Designing a minibinder for ATP synthase subunit delta

The target is ATP synthase subunit delta from Lacticaseibacillus: MALTNAIVAPRYGAALFELTAADGTTQEVQTELHALDQVFNENPGLMDALIGPELKLNVKQDIVGELTTGALPVVARLVQMAFNYGRIAALPAIVADFDERISADAGQITGTATTAVPLSAAQTERLAAAVAHRLGVAHAELNNVVDANVIGGVRVQAANYVIDGTVQHRIDQIRATLLTH

The starting minibinder is: SSPEEKRLEKAIAKLKKIQDKYIKIFKKYEAKIAAVQKKIAEADGEDLEDLKAELAKIRAAYEAQKNKFWTVKSKLNANKWKLLQVKRRNAQ

Modelled complex:
Amino acid sequence: MALTNAIVAPRYGAALFELTAADGTTQEVQTELHALDQVFNENPGLMDALIGPELKLNVKQDIVGELTTGALPVVARLVQMAFNYGRIAALPAIVADFDERISADAGQITGTATTAVPLSAAQTERLAAAVAHRLGVAHAELNNVVDANVIGGVRVQAANYVIDGTVQHRIDQIRATLLTH
Amino acid sequence: SSPEEKRLEKAIAKLKKIQDKYIKIFKKYEAKIAAVQKKIAEADGEDLEDLKAELAKIRAAYEAQKNKFWTVKSKLNANKWKLLQVKRRNAQ
């Protein structure tokens, strides 16, 4: 079940992003998916009721039908498909994956910069700019994590991407950026 | 049925009427967007920026209505979920 959600979420998120980007509806769909997540957050136990054995199928179908009434067709179809294939519990992970794809496309990336010593705010901002430039995105936001075991320089892990293990000149380029402040 | 069930049923009926009102509003916005998109497809280029600005304004207003709709839907689903729990409890 947990492994199934980890596999399903990227596939649904990618498909959703491709469809909505083609239609120009990405932001509208994102807003609706966040509102749908909030319905589940405000109603503890609703998700468990949909996936559990206690409710009859027609009752679950009525709940899903009401959740999707007036929603954008792609949102309604996603929720109905996820329910029909026993994947409704993956919906929060699908929304999270979709959010990350939107952020990456808008040129905004979040990530972690692991270093042997703490970075100043200015060093962190310069590193974020270098990472954004390297990845071809407009902006990056990095959270500095200190790990004394790091052997020289910096490891950057941005959302869906890992720079760790890149060619040495990329590591040297990031290091040089930090040193030139 | 219990007084609690009747109160929830009344609240649900009211919220469903509000939901239906928003769905009619959405159809009006979808028609406005389609009309402006048709003009954009036919534009010579000089009017294109004005039409794109008009479309953006209509889309922003539509999104504001969508946000209000989802507040209503959150309340509707909360009441429906509560009613289901009350009915199950009373049937035991």

Structures and outcomes here are computed, not measured, with each change in binding reflecting how a structure prediction model rates that variant's interface.

What does F26H do in the binder's first helix? F26 only grazes target G70. Predicted binding is about the same, so the starting design stays. H26 makes no lasting contact with the target, and the original ring probably contributes little here.

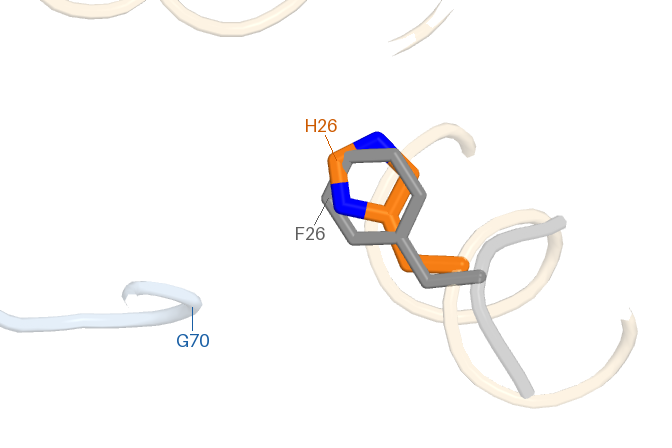
F26H beside target G70, with the old side chain gray, the new one orange and the target blue. Throughout, dashed lines are the polar contacts of just the one model drawn; the text follows the consensus of the predictions, so the two can differ.

How does I23T fare, a turn away? Binder I23 rests against target G70. This variant is expected to be a much weaker binder and is dropped. T23 has no steady partner, and binder K73 loses its salt bridge to target E66. A small polar residue may support the surrounding packing less well than isoleucine.

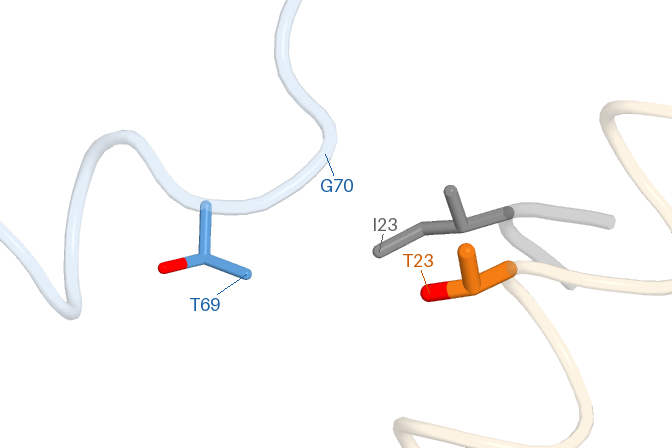
I23T near target T69 and G70.

What happens with K73R/R88Y in the second helix? Binder K73 forms a salt bridge with target E66 and hydrogen bonds to the backbone of E66 and T69, while binder R88 lies against target L55. A far weaker binder than the start is expected. The complex cannot be modelled reliably, and neither replacement can be singled out.

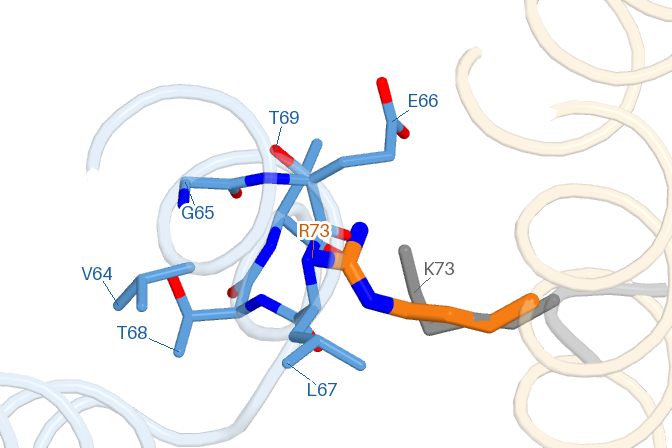
K73R overlaid on the earlier pose, near target E66, L67 and T69.

What if K73I alone replaces that lysine and its bonds to target E66 and T69? This too is expected to bind much more weakly than the start. Its placement is uncertain, but isoleucine's side chain cannot donate hydrogen bonds, a plausible cost.

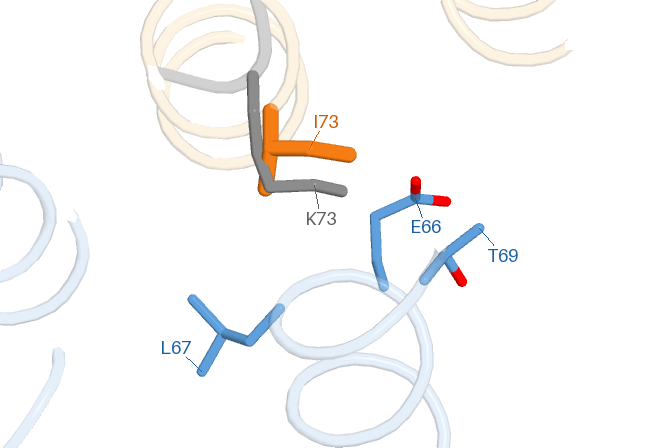
K73I overlaid on the earlier pose, near target E66, L67 and T69.

How does W70F/L76R compare with the start? Binder W70 covers target E32, A35 and A71, and binder L76 leans on target E66. The prediction is a far weaker binder, with no dependable pose. The smaller ring may cover too little surface, or arginine may pack less well than leucine, but this round cannot separate the two.

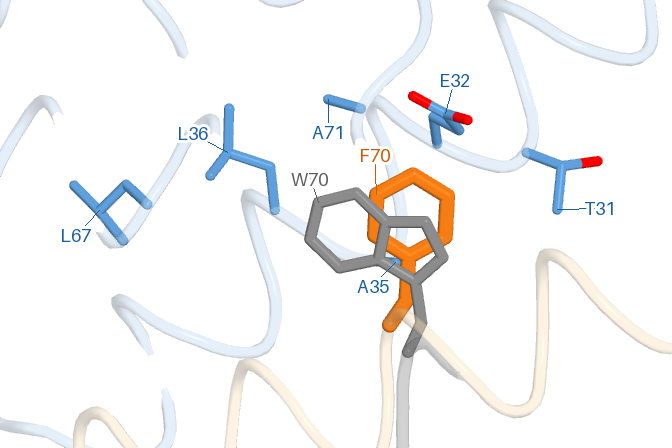
W70F overlaid on the earlier pose, near target E32, A35 and A71.

What comes of R59L/K80R? Binder R59 pairs with target E28, and binder K80 with target D62 and E66. The variant is expected to be a weaker binder, so the start is retained. L59 finds no stable contact, and R80 touches E66 without either salt bridge. Lost charge pairing at either site could be responsible.

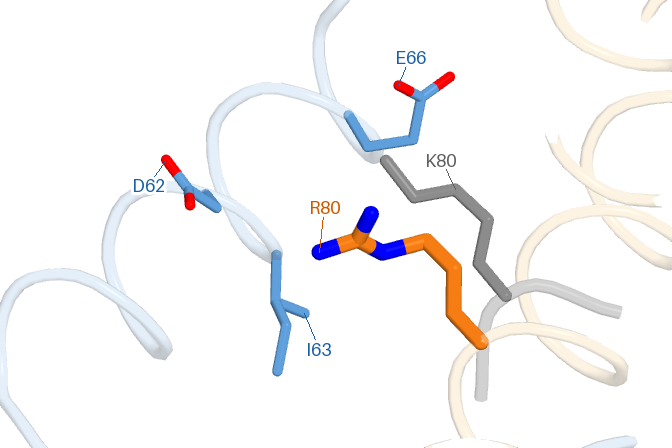
K80R near target D62, I63 and E66.

What about N77R/L84I? Binder N77 sits against target V39, and binder L84 against target L55 and V59. Expected binding is much weaker than for the start, and the new contacts cannot be assigned with confidence. A charge near a nonpolar patch could be costly, as could isoleucine's different branching.

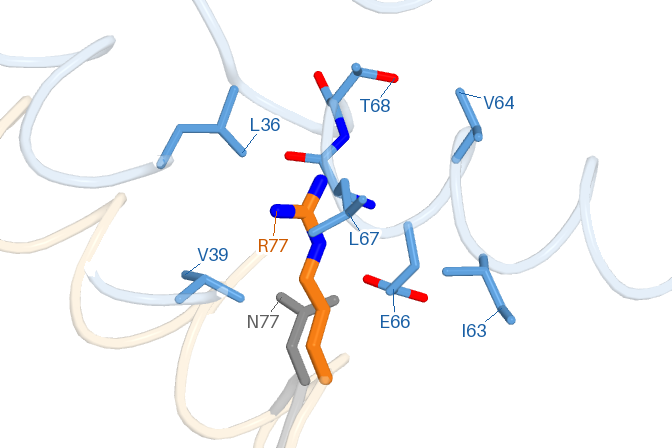
N77R overlaid on the earlier pose, near target V39, I63, E66 and L67.

What effect does K66H have? Binder K66 only brushes target E32 and L72. Predicted binding is essentially unchanged, and the start remains the best design so far. H66 lies against E32 and hydrogen bonds to it, apparently with no net benefit.

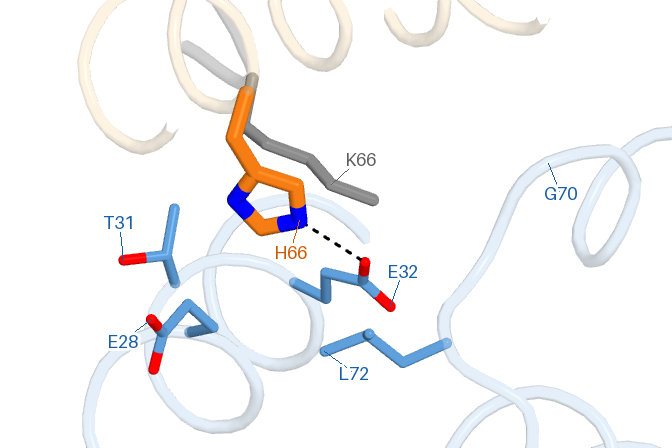
K66H near target E32, G70 and L72.

How does K73N do in place of the lysine bonded to target E66 and T69? It is expected to make a much weaker binder than the start. No trustworthy pose emerges, though asparagine may simply be too short to reach the backbone groups that lysine does.

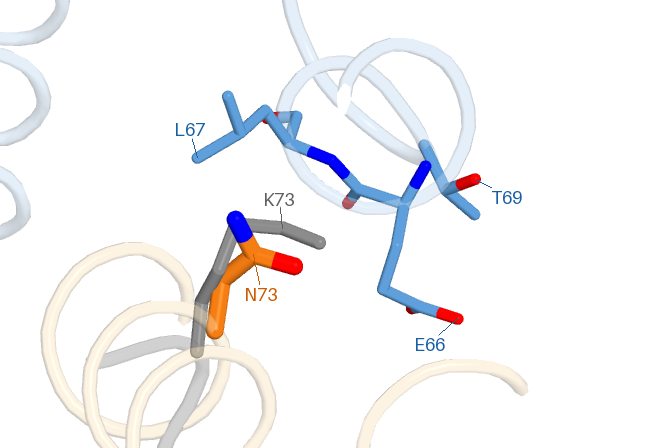
K73N overlaid on the earlier pose, near target E66, L67 and T69.

What follows from E63Q? Binder E63 touches and hydrogen bonds to target T31, close to the acidic target E28. The variant is expected to be a stronger binder and becomes the best design so far. Q63 still touches T31, without the hydrogen bond, while binder R59 and K66 gain hydrogen bonds to the target backbone at G24 and G70, respectively. The neutral amide probably relieves repulsion from E28 while keeping a similar shape.

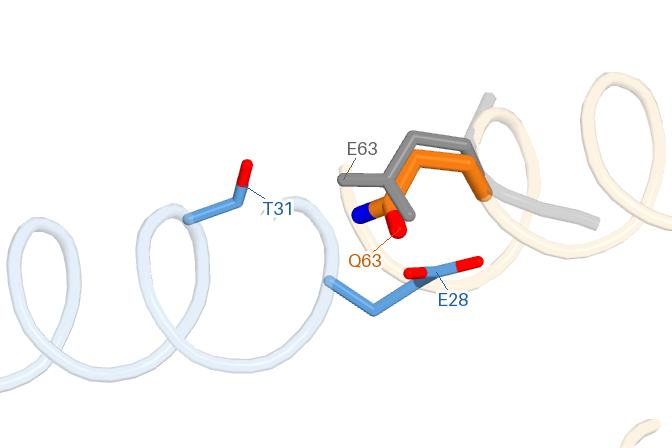
E63Q near target E28 and T31.

With Q63 in place, what does S74W do? Binder S74 hydrogen bonds to target E42. A much weaker binder is expected, so serine stays. W74 presses against target Q38 and E42 but lacks the hydrogen bond, suggesting that this polar spot suits a small hydroxyl better than a bulky ring.

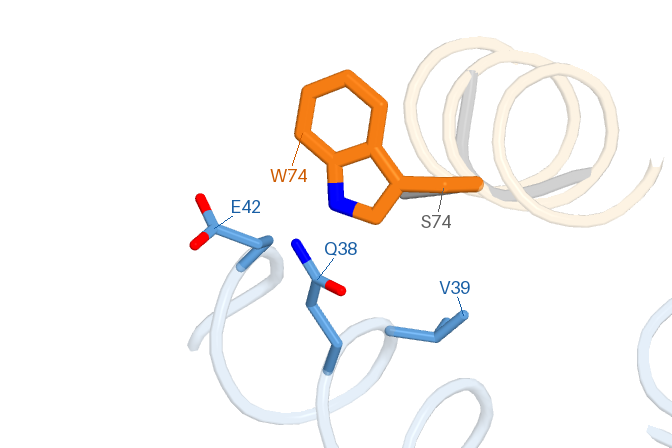
S74W near target Q38, V39 and E42.

How does L76K fare where binder L76 lies against target E66? It is expected to give a weaker binder than the best design so far. K76 forms a salt bridge with E66, but contacts elsewhere disappear, including the salt bridge binder K66 now makes with target E32. Since binder K73 and K80 already pair with E66, another positive charge may be worth less than leucine's packing.

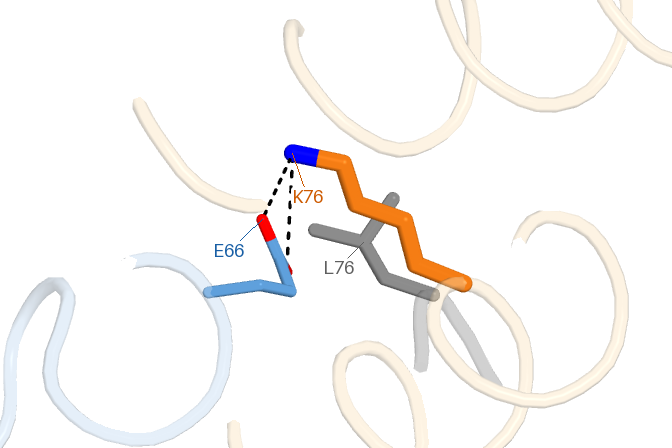
L76K beside target E66.

What does K73W/R88K bring? Binder K73 bonds to target E66 and T69, and binder R88 rests on target L55. The result is expected to be a stronger binder, and both replacements are carried forward. W73 settles against target A35, L36, V39 and L67 and hydrogen bonds to the backbone of E66 and L67, while K88 forms a salt bridge with target E54. Covering the nonpolar patch and adding a charge pair could each help, but this round isolates neither.

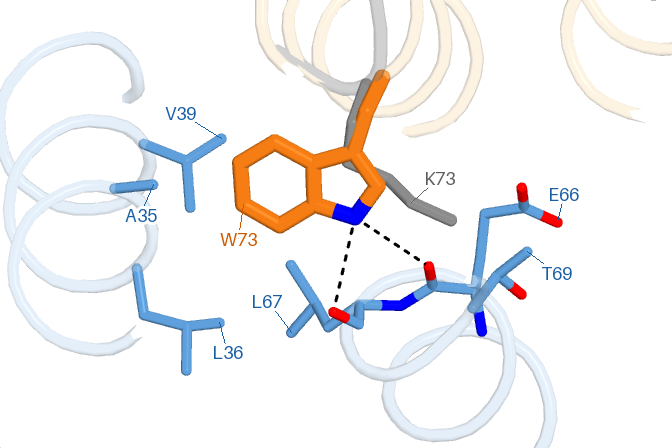
K73W near target A35, L36, V39, E66 and L67.

What does K66Y do to this design? Binder K66 pairs with target E32 and hydrogen bonds to the backbone of target G70. Predicted binding is far weaker, so lysine stays. Y66 lies across target E28, T31 and E32, hydrogen bonding to E32, but the binder shifts and its Q19 and F26 lose their target contacts. Given that histidine is tolerated in an earlier round, tyrosine's larger ring may be the problem.

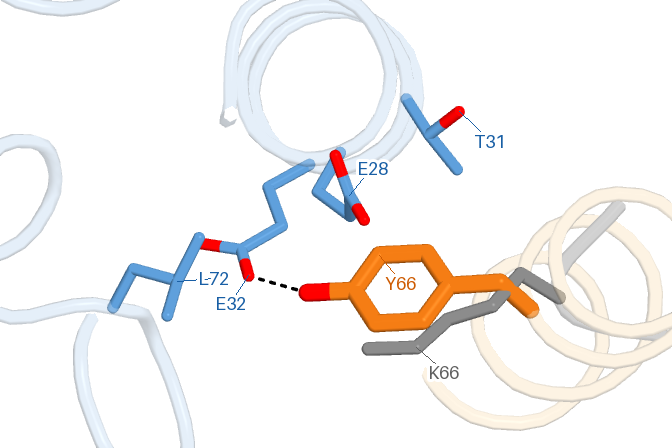
K66Y near target E28, T31 and E32, with the old binder overlaid on the new pose.

How does N77I play out? Binder N77 now touches target E66 and L67. A stronger binder is expected, and the replacement is kept. I77 holds those contacts and also reaches target V39, while binder I23 gains contact with target T69 and binder W81 hydrogen bonds to the backbone of target P44. A nonpolar side chain likely matches V39 and L67 better than an amide does.

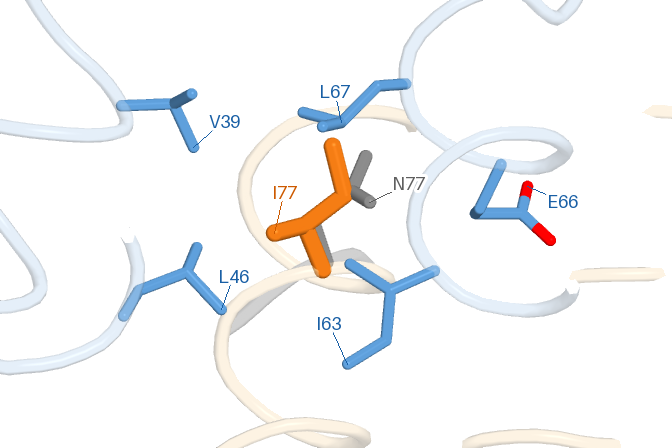
N77I near target V39, E66 and L67.

What if K88R restores arginine where binder K88 pairs with target E54? The variant is expected to bind about as well, and K88 is retained. R88 only skims target E54 and L55, so that salt bridge seems to add little.

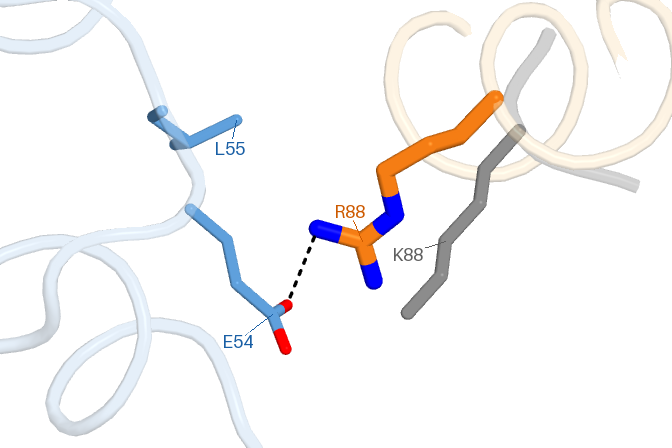
K88R near target E54 and L55.

And what if W73K restores lysine? Binder W73 covers target A35, L36, V39 and L67 and bonds to the target backbone. Expected binding hardly changes, so W73 stays. K73 lies along target E66 and L67 and hydrogen bonds to the backbone of E66 and T69, while binder W70 picks up target L36. With I77 present, either residue seems to serve. The contacts do not settle why K73W/R88K helps earlier when neither reversal matters here.

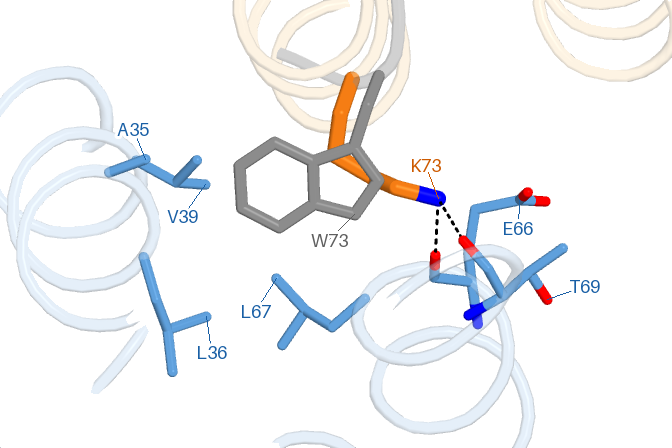
W73K near target A35, L36, V39, E66, L67 and T69.

The best design overall carries E63Q/K73W/N77I/R88K and is expected to be a much stronger binder than the start: SSPEEKRLEKAIAKLKKIQDKYIKIFKKYEAKIAAVQKKIAEADGEDLEDLKAELAKIRAAYQAQKNKFWTVWSKLIANKWKLLQVKKRNAQ

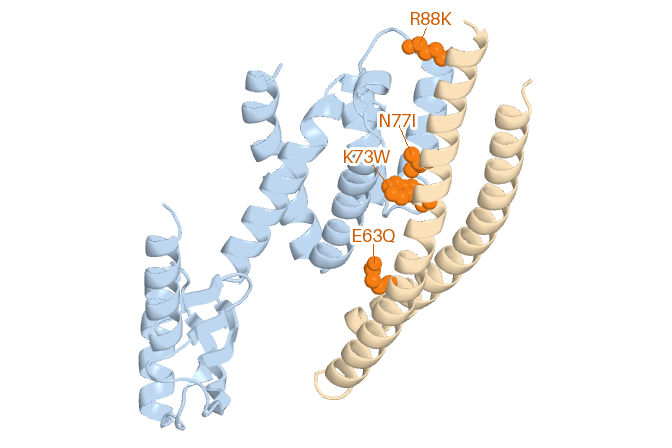
The final complex, with the target pale blue, the binder pale orange and the side chains that differ from the start as orange spheres.

What does this target want from a binder? The predictions favor a helix with a largely nonpolar center, where binder W70, W73 and I77 cover target A35, L36, V39 and L67. Position 73 appears to need both reach and a hydrogen bond to the target backbone. Tryptophan or lysine serves, whereas isoleucine and asparagine fare poorly, as does arginine when combined with R88Y. Binder W81 and L84 extend the modelled packing toward target L46 and V59, though neither is varied alone, and nonpolar I23 and L76 are favored over the polar alternatives tried.

Around that center, the predictions favor keeping binder R59, K66 and K80 opposite the target's acidic residues, a neutral Q63 near target E28, and a small S74 bonded to target E42. Binder position 26 tolerates histidine, and position 88 takes lysine or arginine. The things to avoid are a negative charge at 63, large rings at 66 or 74, a positive charge at 76 and, less certainly, one at 77.